# Fitting a nanobody to a bacterial peroxide stress regulator

A tyrosine on a target helix stands at the heart of this site, offering an aromatic face amid charged and polar neighbours. The target is a bacterial peroxide stress response regulator of the Fur family.

Target sequence: MKRKTIQRALTLRAVQTMQSHPTADEVYEAVSAEHPNISRGTVYRNLNQLSEDGEIREMEVPGGADRFDHCCHAHYHVRCLTCGRVFDVDMDYIPDLANSIKDTHGFQFSGYDLMFKGICPACLQAQAETHPGSEDGGSTP

Starting nanobody: QVQLVESGGGLVQVGGSLRLSCVVSGSIGKNSVIGWYRQAPGKRREMVADIVAEGSTHYAGSVKGRFTISRDNAKKTSYLQMNNVKPEDTGVYYCRLDSDDEYWGQGTQVTVSS

Predicted starting complex, target first:
């Protein structure tokens, strides 16, 4: 069994099992925790190759490092503004969203990227727990 | 056809300094990592330092605080500044590029004399 094939499989498995749509560094940290002899370069190279081969997708994230998605079909994501994690959004893909543009300025559109923004349930819960009785104050004075 | 060429090796006295360079011919690639490795006679090749495209650096414990890795993406060049060198730093130093594939230079000899 080729060592190169095993290390690539470990990298792919890390992307497939992580829920946060990891950055390259987060993938490296996950893989190296169980396989401390793997190099950072190997993990990054494997991510580039997996993305190039279409087994994973590399996403641009505004204001952050690129992230990797094990799901290669078109779907939407949401970024938590508090913790920075990226989650799947379960909705039908809208391939012709550009048809809603009223003035194309002469463009022929070839696609779009869409990233929702919000606050994840864990961050909302943490926020509620730190301020359980202060949000209204109507009962005190 | 990516090629890596190391230079700057040679003889250096204990406690001295030496700067290695690695020039990449061809594409440096997306999400690339440039690393420096070394091999002493009879020993395994070991990582010395690496640097990602965004500039984050990582070092082996044996060189931390003494060696500094840098890269100039526009020049497709990595530098390894070796300060306060020790006899155990003797070996062949190799530049490695990880991008679409794994690429290695031919190596440059560093010899630390007492």
């Amino acid at each position: 069994m080729k060592r190169k094939t095993i290390q690539r499989a470990l990298t792919l498995r890390a992307v497939q099992t992580m829920q946060s749509h990891p950055t390259a560094d987060e993938v490296y940290e996950a893989v190296s925790a169980e396989h401390p002899n793997i190099s950072r370069g190997t993990v990054y190279r494997n991510l580039n190759q997996l993305s190039e081969d279409g087994e994973i997708r590399e996403m641009e994230v505004p204001g952050g490092a690129d992230r990797f998605d094990h799901c290669c079909h078109a779907h939407y994501h949401v970024r938590c503004l508090t913790c920075g994690r990226v989650f799947d959004v379960d909705m039908d893909y809208i391939p012709d969203l550009a048809n809603s543009i009223k003035d194309t300025h002469g463009f022929q559109f070839s696609g779009y990227d869409l990233m929702f923004k919000g606050i994840c349930p864990a961050c909302l819960q943490a926020q509620a727990e730190t301020h359980p009785g202060s949000e209204d104050g109507g009962s005190t004075p | 056809q990516v090629q890596l060429v190391e230079s700057g090796g040679g003889l250096v006295q204990v406690g001295g300094s030496l700067r290695l360079s690695c020039v990449v011919s061809g594409s440096i690639g997306k999400n690339s990592v440039i690393g420096w490795y070394r091999q002493a006679p009879g020993k395994r090749r070991e990582m010395v330092a690496d640097i990602v495209a965004e500039g984050s650096t990582h070092y082996a414990g044996s060189v931390k605080g003494r060696f500094t890795i840098s890269r100039d993406n526009a020049k497709k060049t990595s530098y390894l500044q070796m300060n306060n060198v020790k006899p155990e730093d003797t070996g062949v130093y190799y530049c490695r590029l990880d991008s679409d594939d794994e690429y290695w230079g031919q190596g440059t000899q560093v010899t630390v004399s007492s």

All structures and outcomes here are computed predictions, untested by experiment. Numbering is sequential along each chain rather than by an antibody scheme, and residues belong to the binder unless marked as the target's.

At the start, Val33 and Val52 rest against that tyrosine, target Tyr44. In CDR1, Lys30 and Asn31 engage target Asn48 and Glu58, while in CDR3, Asp98 and Glu102 form salt bridges with target Arg45. Each mutant is built from, and compared with, the running best, initially this design.

## CDR3 and its neighbours along the helix

What does D101Y+E102W do? It is predicted to be strongly deleterious. Asp101 only grazes the target, but Glu102 pairs with target Arg45, and the mutant has no reliable binding pose. Trading two acids for bulky rings may suit this positive patch poorly, though neither replacement is tested alone.

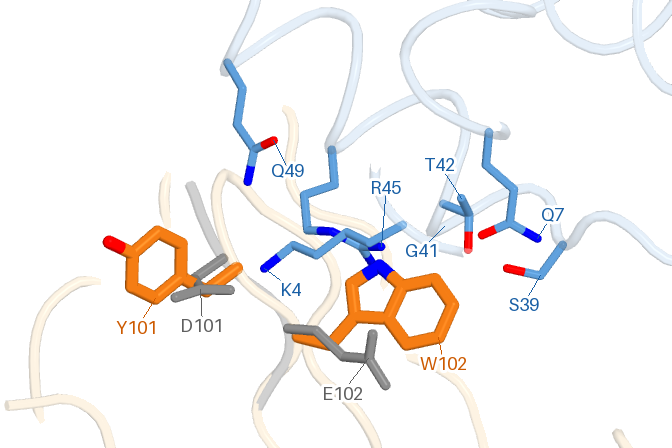
E102W+D101Y overlaid on the earlier pose near target Arg45 and Gln49, with old side chains gray, new ones orange and target residues blue. Dashes in these pictures mark polar contacts in a single prediction; the discussion ignores those that don't recur across predictions.

How does V52T+D101G fare? The pair is predicted to be neutral and is not kept. Threonine, similar in shape to valine, preserves the contact with target Tyr44, and Gly101 remains as peripheral as the aspartate.

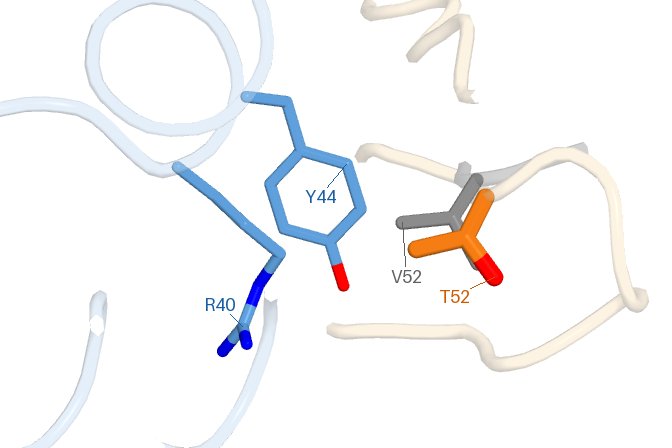
V52T beside target Arg40 and Tyr44.

What follows from R96D+S99F+D101Y? This mutant is expected to be a much weaker binder. Arg96 originally hydrogen-bonds to target Ser39 and Thr42, and the Ser99 backbone to target Asn48. Reversing the charge at 96 might ease repulsion from target Arg45, but it removes arginine's hydrogen-bond donors. No dependable pose emerges to show which replacement matters.

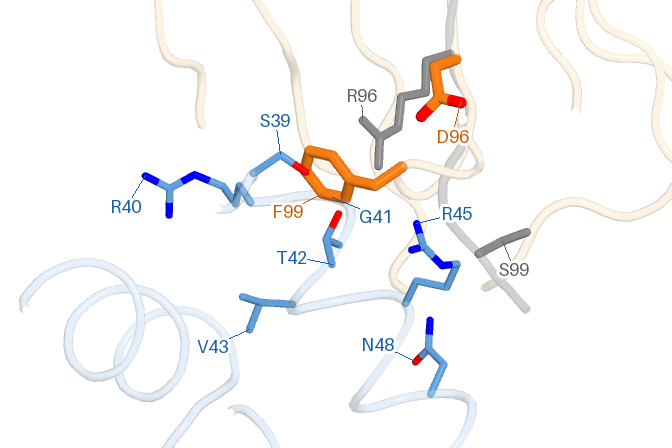
S99F+R96D overlaid on the earlier pose near target Ser39, Thr42, Arg45 and Asn48.

What about N31Y+D100Y? Binding is predicted to be far weaker, with no clear placement on the target. In the running best, Asn31 hydrogen-bonds to target Asn48 and Glu58, and the Asp100 backbone to target Gln49. Tyrosine may be too large for one or both polar niches.

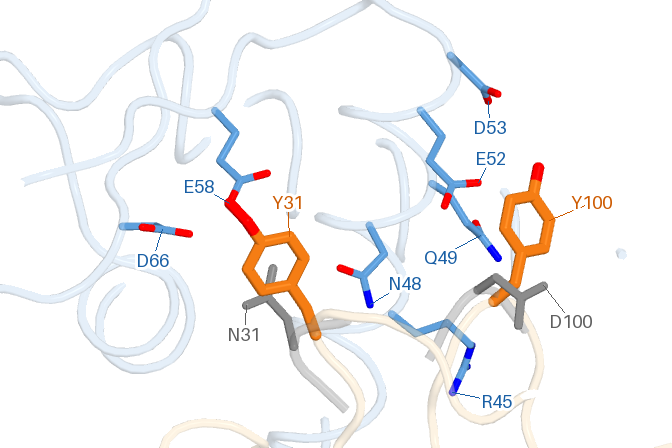
N31Y+D100Y near target Asn48, Gln49 and Glu58.

How does D100N+D101F compare? Predicted binding is about the same, so the starting design stays. Asn100 keeps the backbone bond to target Gln49 and adds a hydrogen bond to target Glu52, without evident reward. Phe101 merely brushes target Arg45, suggesting that a ring can be tolerated here.

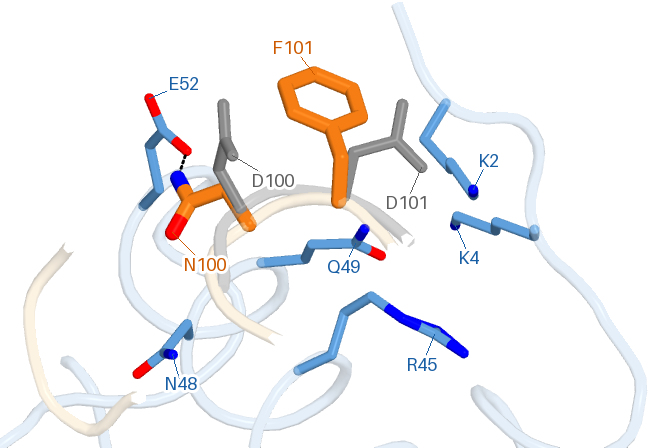
D100N+D101F near target Arg45, Gln49 and Glu52.

What happens with R96Y+D101Y+E102Y? The combination is predicted to be severely deleterious. It removes both the Arg96 side chain that bonds to target Ser39 and Thr42 and the Glu102 charge facing target Arg45. The pose becomes uncertain, so the tyrosines apparently offer no adequate substitute.

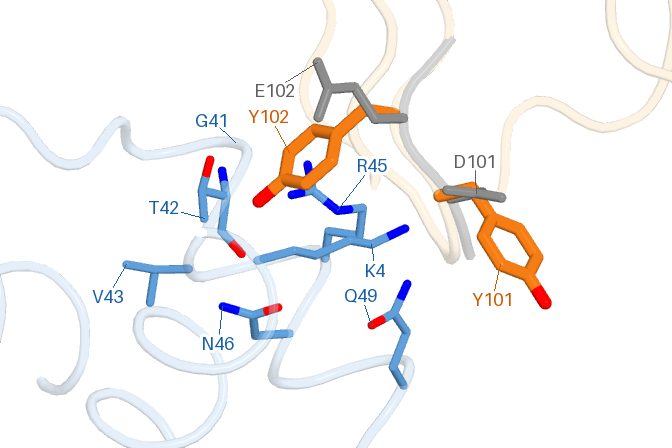
E102Y+D101Y overlaid on the earlier pose near target Thr42, Arg45 and Gln49.

Where does D50N+D100G lead? To a mutant predicted to bind much more weakly. Asp50 originally just reaches target Arg40, and Asp100 bonds through its backbone, so the contacts hardly explain why no firm pose remains. Lost negative charge or a floppier CDR3 could contribute.

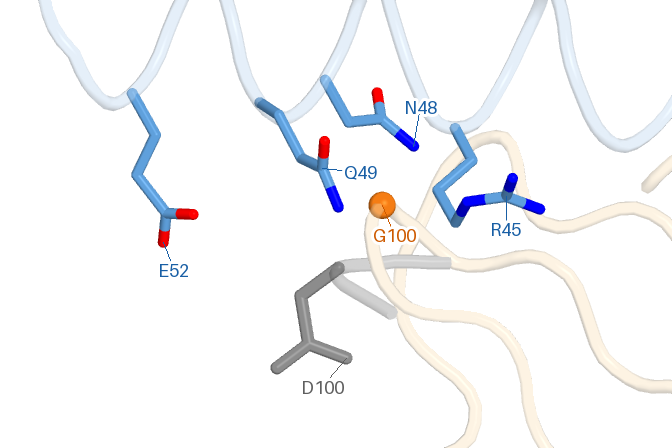
D100G overlaid on the earlier pose near target Gln49 and Glu52.

What is the effect of D98N+D101W? A far weaker binder is expected, and its position is unresolved. Asp98 lies against target Gly41 and forms a salt bridge with target Arg45, which neutral asparagine cannot reproduce. That loss is a plausible cause, although the large Trp101 may share the blame.

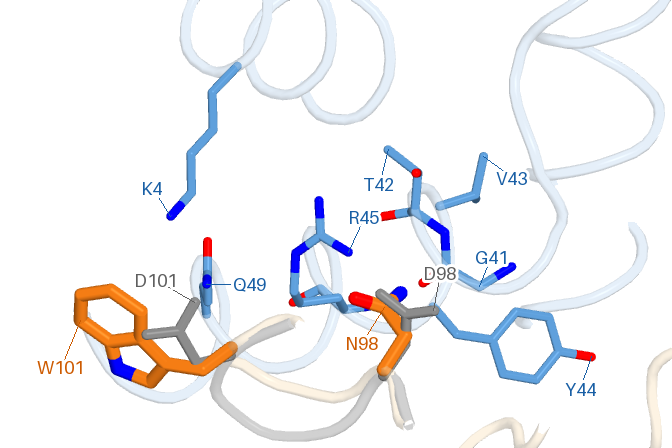
D101W+D98N overlaid on the earlier pose near target Gly41 and Arg45.

## Around target Tyr44, Asn48 and Gln49

How does N31H+D101G turn out? It is predicted to be deleterious. His31 keeps a hydrogen bond to target Glu58 and gains one to target Asp66, but gives up target Asn48, as does the Ser99 backbone. Gly101 stays marginal. The loosened hold on target Asn48 may outweigh the new contacts.

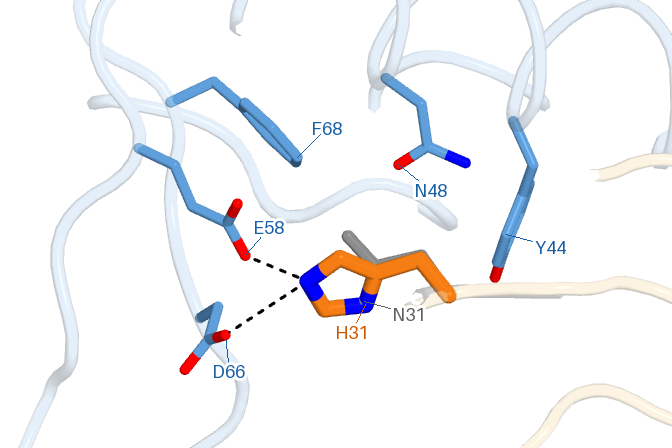
N31H among target Asn48, Glu58 and Asp66.

And V33E+S99D? Predicted affinity falls sharply, leaving no trustworthy pose. Val33 normally sits against target Gly41 and Tyr44, where burying a charged glutamate is probably costly. Ser99 bonds through its backbone, making its replacement the less obvious suspect.

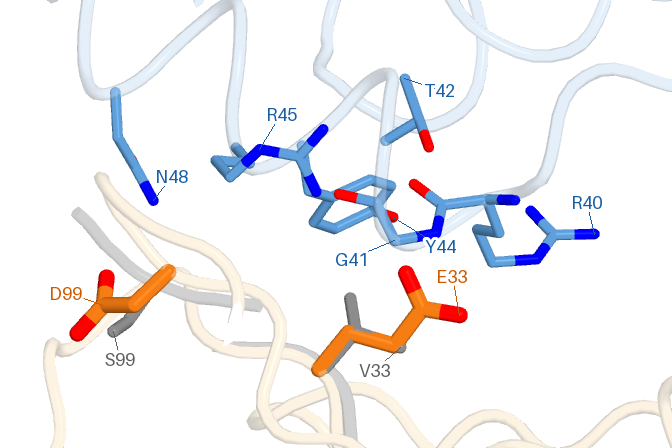
V33E+S99D overlaid on the earlier pose near target Gly41, Tyr44 and Asn48.

What comes of V52T+D100T? This mutant is predicted to bind more tightly and becomes the running best. Thr52 still touches target Tyr44, and Thr100 retains the backbone bond to target Gln49. The differences lie elsewhere: Ser56 takes over from His58 in hydrogen-bonding to target Arg40, and His58 meets target Tyr28. The neutral result for V52T+D101G hints that Thr100 matters, without isolating it.

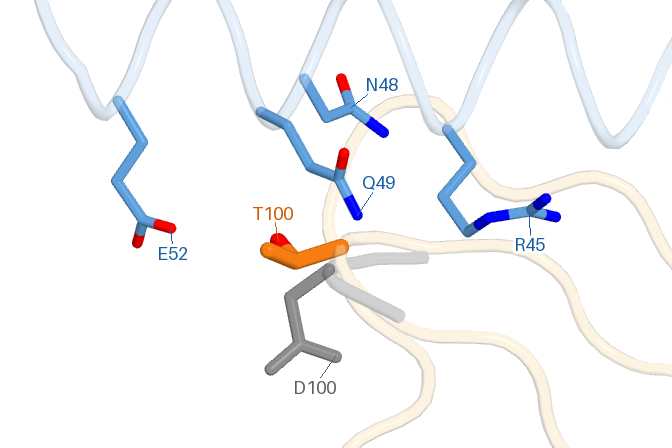
D100T near target Asn48, Gln49 and Glu52.

## The acidic patch and the adjoining helix

What does G29R+K30R change? The predicted effect is neutral, and the pair is set aside. Where Gly29 makes no lasting contact, Arg29 hydrogen-bonds to target Asn48 and forms salt bridges with target Glu52 and Glu58. Arg30 keeps lysine's bridge to target Asp66 and touches target Glu60, but loses target Asn48 and Glu58. Asp50 and Ser56 also release target Arg40, so gains and losses may cancel.

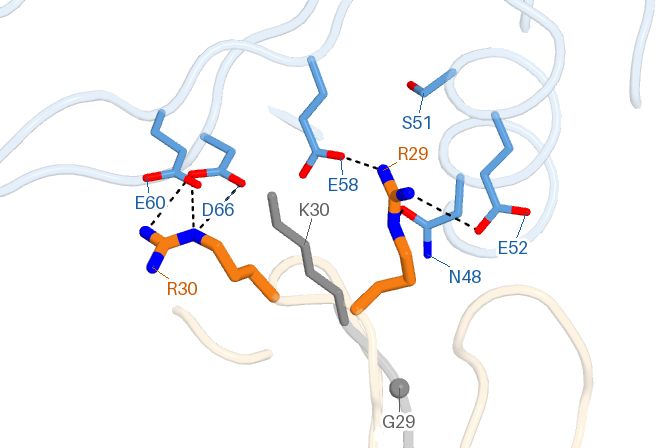
K30R+G29R facing target Glu52, Glu58, Glu60 and Asp66.

How does G29R+D101G behave? It is expected to be a weaker binder. Arg29 again pairs with target Glu52 and Glu58, and Gly101 scarcely reaches the target. However, the Lys30 backbone and Asn31 side chain lose their hydrogen bonds to target Asn48, which a new bond from the Asn31 backbone may not offset.

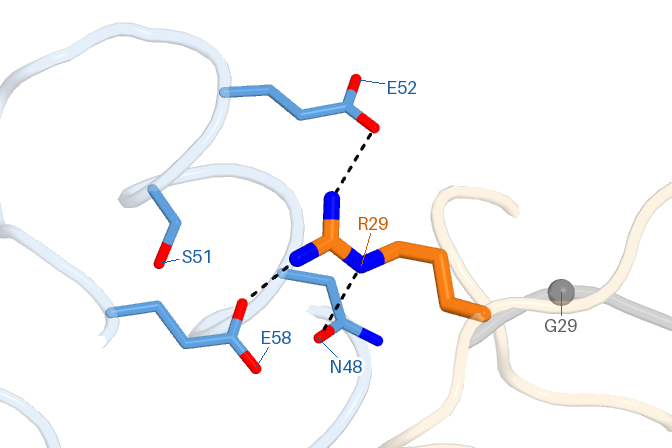
G29R near target Asn48, Glu52 and Glu58.

What results from K30R+A53S+S99D? The trio is predicted to be beneficial, and all three replacements are carried forward. Arg30 extends lysine's salt bridges with target Glu58 and Asp66 to target Glu60, perhaps because its broad guanidinium group can span several acids. A backbone bond to target Asn48 shifts from position 30 to Asn31, which also bonds to target Asp66. Ser53 skims target Tyr44, and Asp99 keeps serine's backbone bond. The credit cannot be divided.

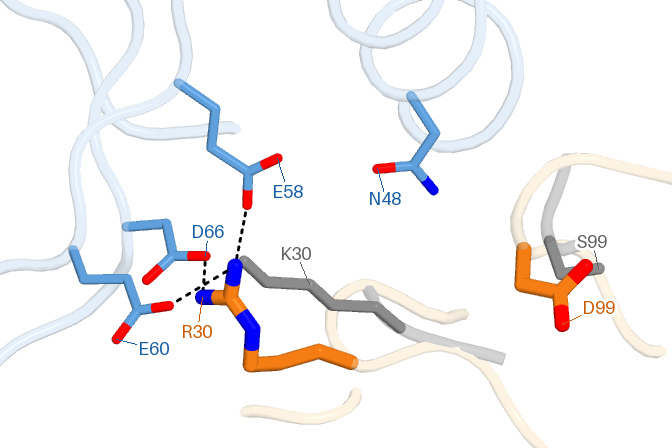
K30R+S99D with target Asn48, Glu58, Glu60 and Asp66.

How does the design respond to R96L+T100P? It is predicted to bind far more weakly, without a settled pose. Leucine cannot make the hydrogen bonds of Arg96 to target Ser39 and Thr42, and rigid proline may distort the backbone that meets target Gln49. Either could be responsible.

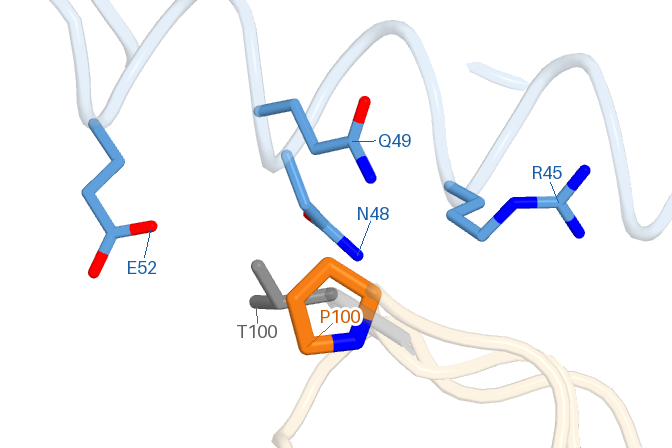
T100P overlaid on the earlier pose near target Asn48 and Gln49.

What does I28T+G29R bring? A stronger binder is expected, and it becomes the running best. Position 28 has no stable target contact before or after, whereas Arg29 adds a hydrogen bond to target Asn48 and salt bridges to target Glu52 and Glu58. Asn31 settles against target Tyr44 and Thr52 bonds to target Asp25, while Arg96 loses target Ser39 and Glu102 loses target Arg45. Given its earlier outcomes, the value of G29R seems to depend on the accompanying residues.

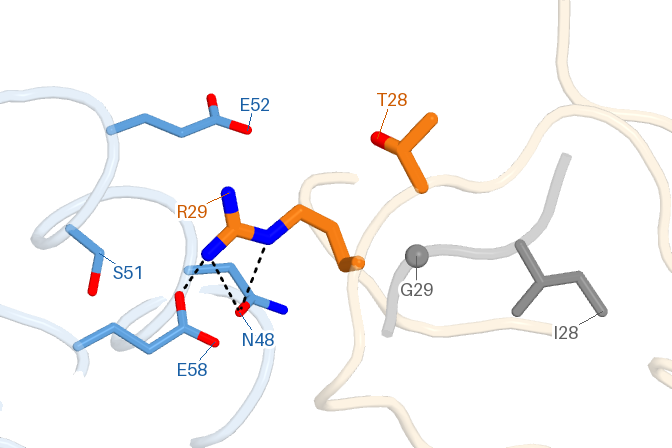
G29R+I28T near target Asn48, Glu52 and Glu58.

## The whole interface

The overall best carries I28T+G29R+K30R+V52T+A53S+S99D+D100T. It has a confidently modelled interface and is predicted to bind far more tightly than the start.

Final sequence: QVQLVESGGGLVQVGGSLRLSCVVSGSTRRNSVIGWYRQAPGKRREMVADITSEGSTHYAGSVKGRFTISRDNAKKTSYLQMNNVKPEDTGVYYCRLDDTDEYWGQGTQVTVSS

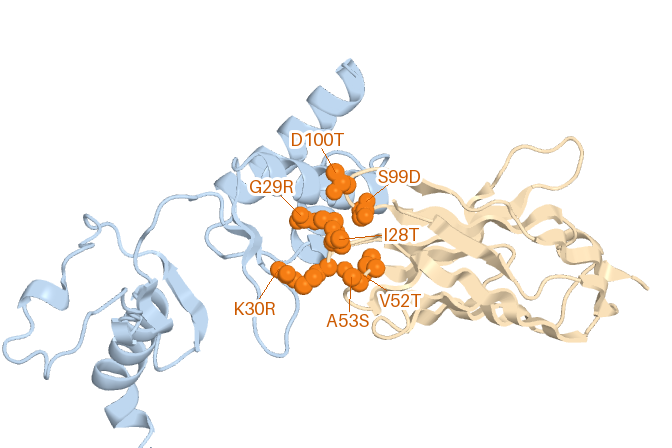
The final complex, with the target pale blue, the binder pale orange and side chains that differ from the start as orange spheres.

The predictions favor a positive CDR1, with arginines at 29 and 30 facing target Glu52, Glu58, Glu60 and Asp66, though that pair alone brings no gain. Around target Tyr44 they favor compact side chains: Asn31 for hydrogen bonds, Val33 for nonpolar packing, and Thr52, which joins Glu54 and Ser56 in bonding to target Asp25.

In CDR3, they favor an acid at 98 opposite target Arg45 and intact backbone bonds from Asp99 and Thr100 to target Asn48 and Gln49. Position 101 offers little contact. Arg96 and Glu102 are safest retained: their contacts diminish in the final design, but every combination replacing either is predicted to be much weaker.

Since replacements always come in groups, the cautions are inferences: avoid charge at 33, rings at 31, glycine or proline at 100, several aromatic replacements in CDR3, and changes that erode hydrogen bonding to target Asn48.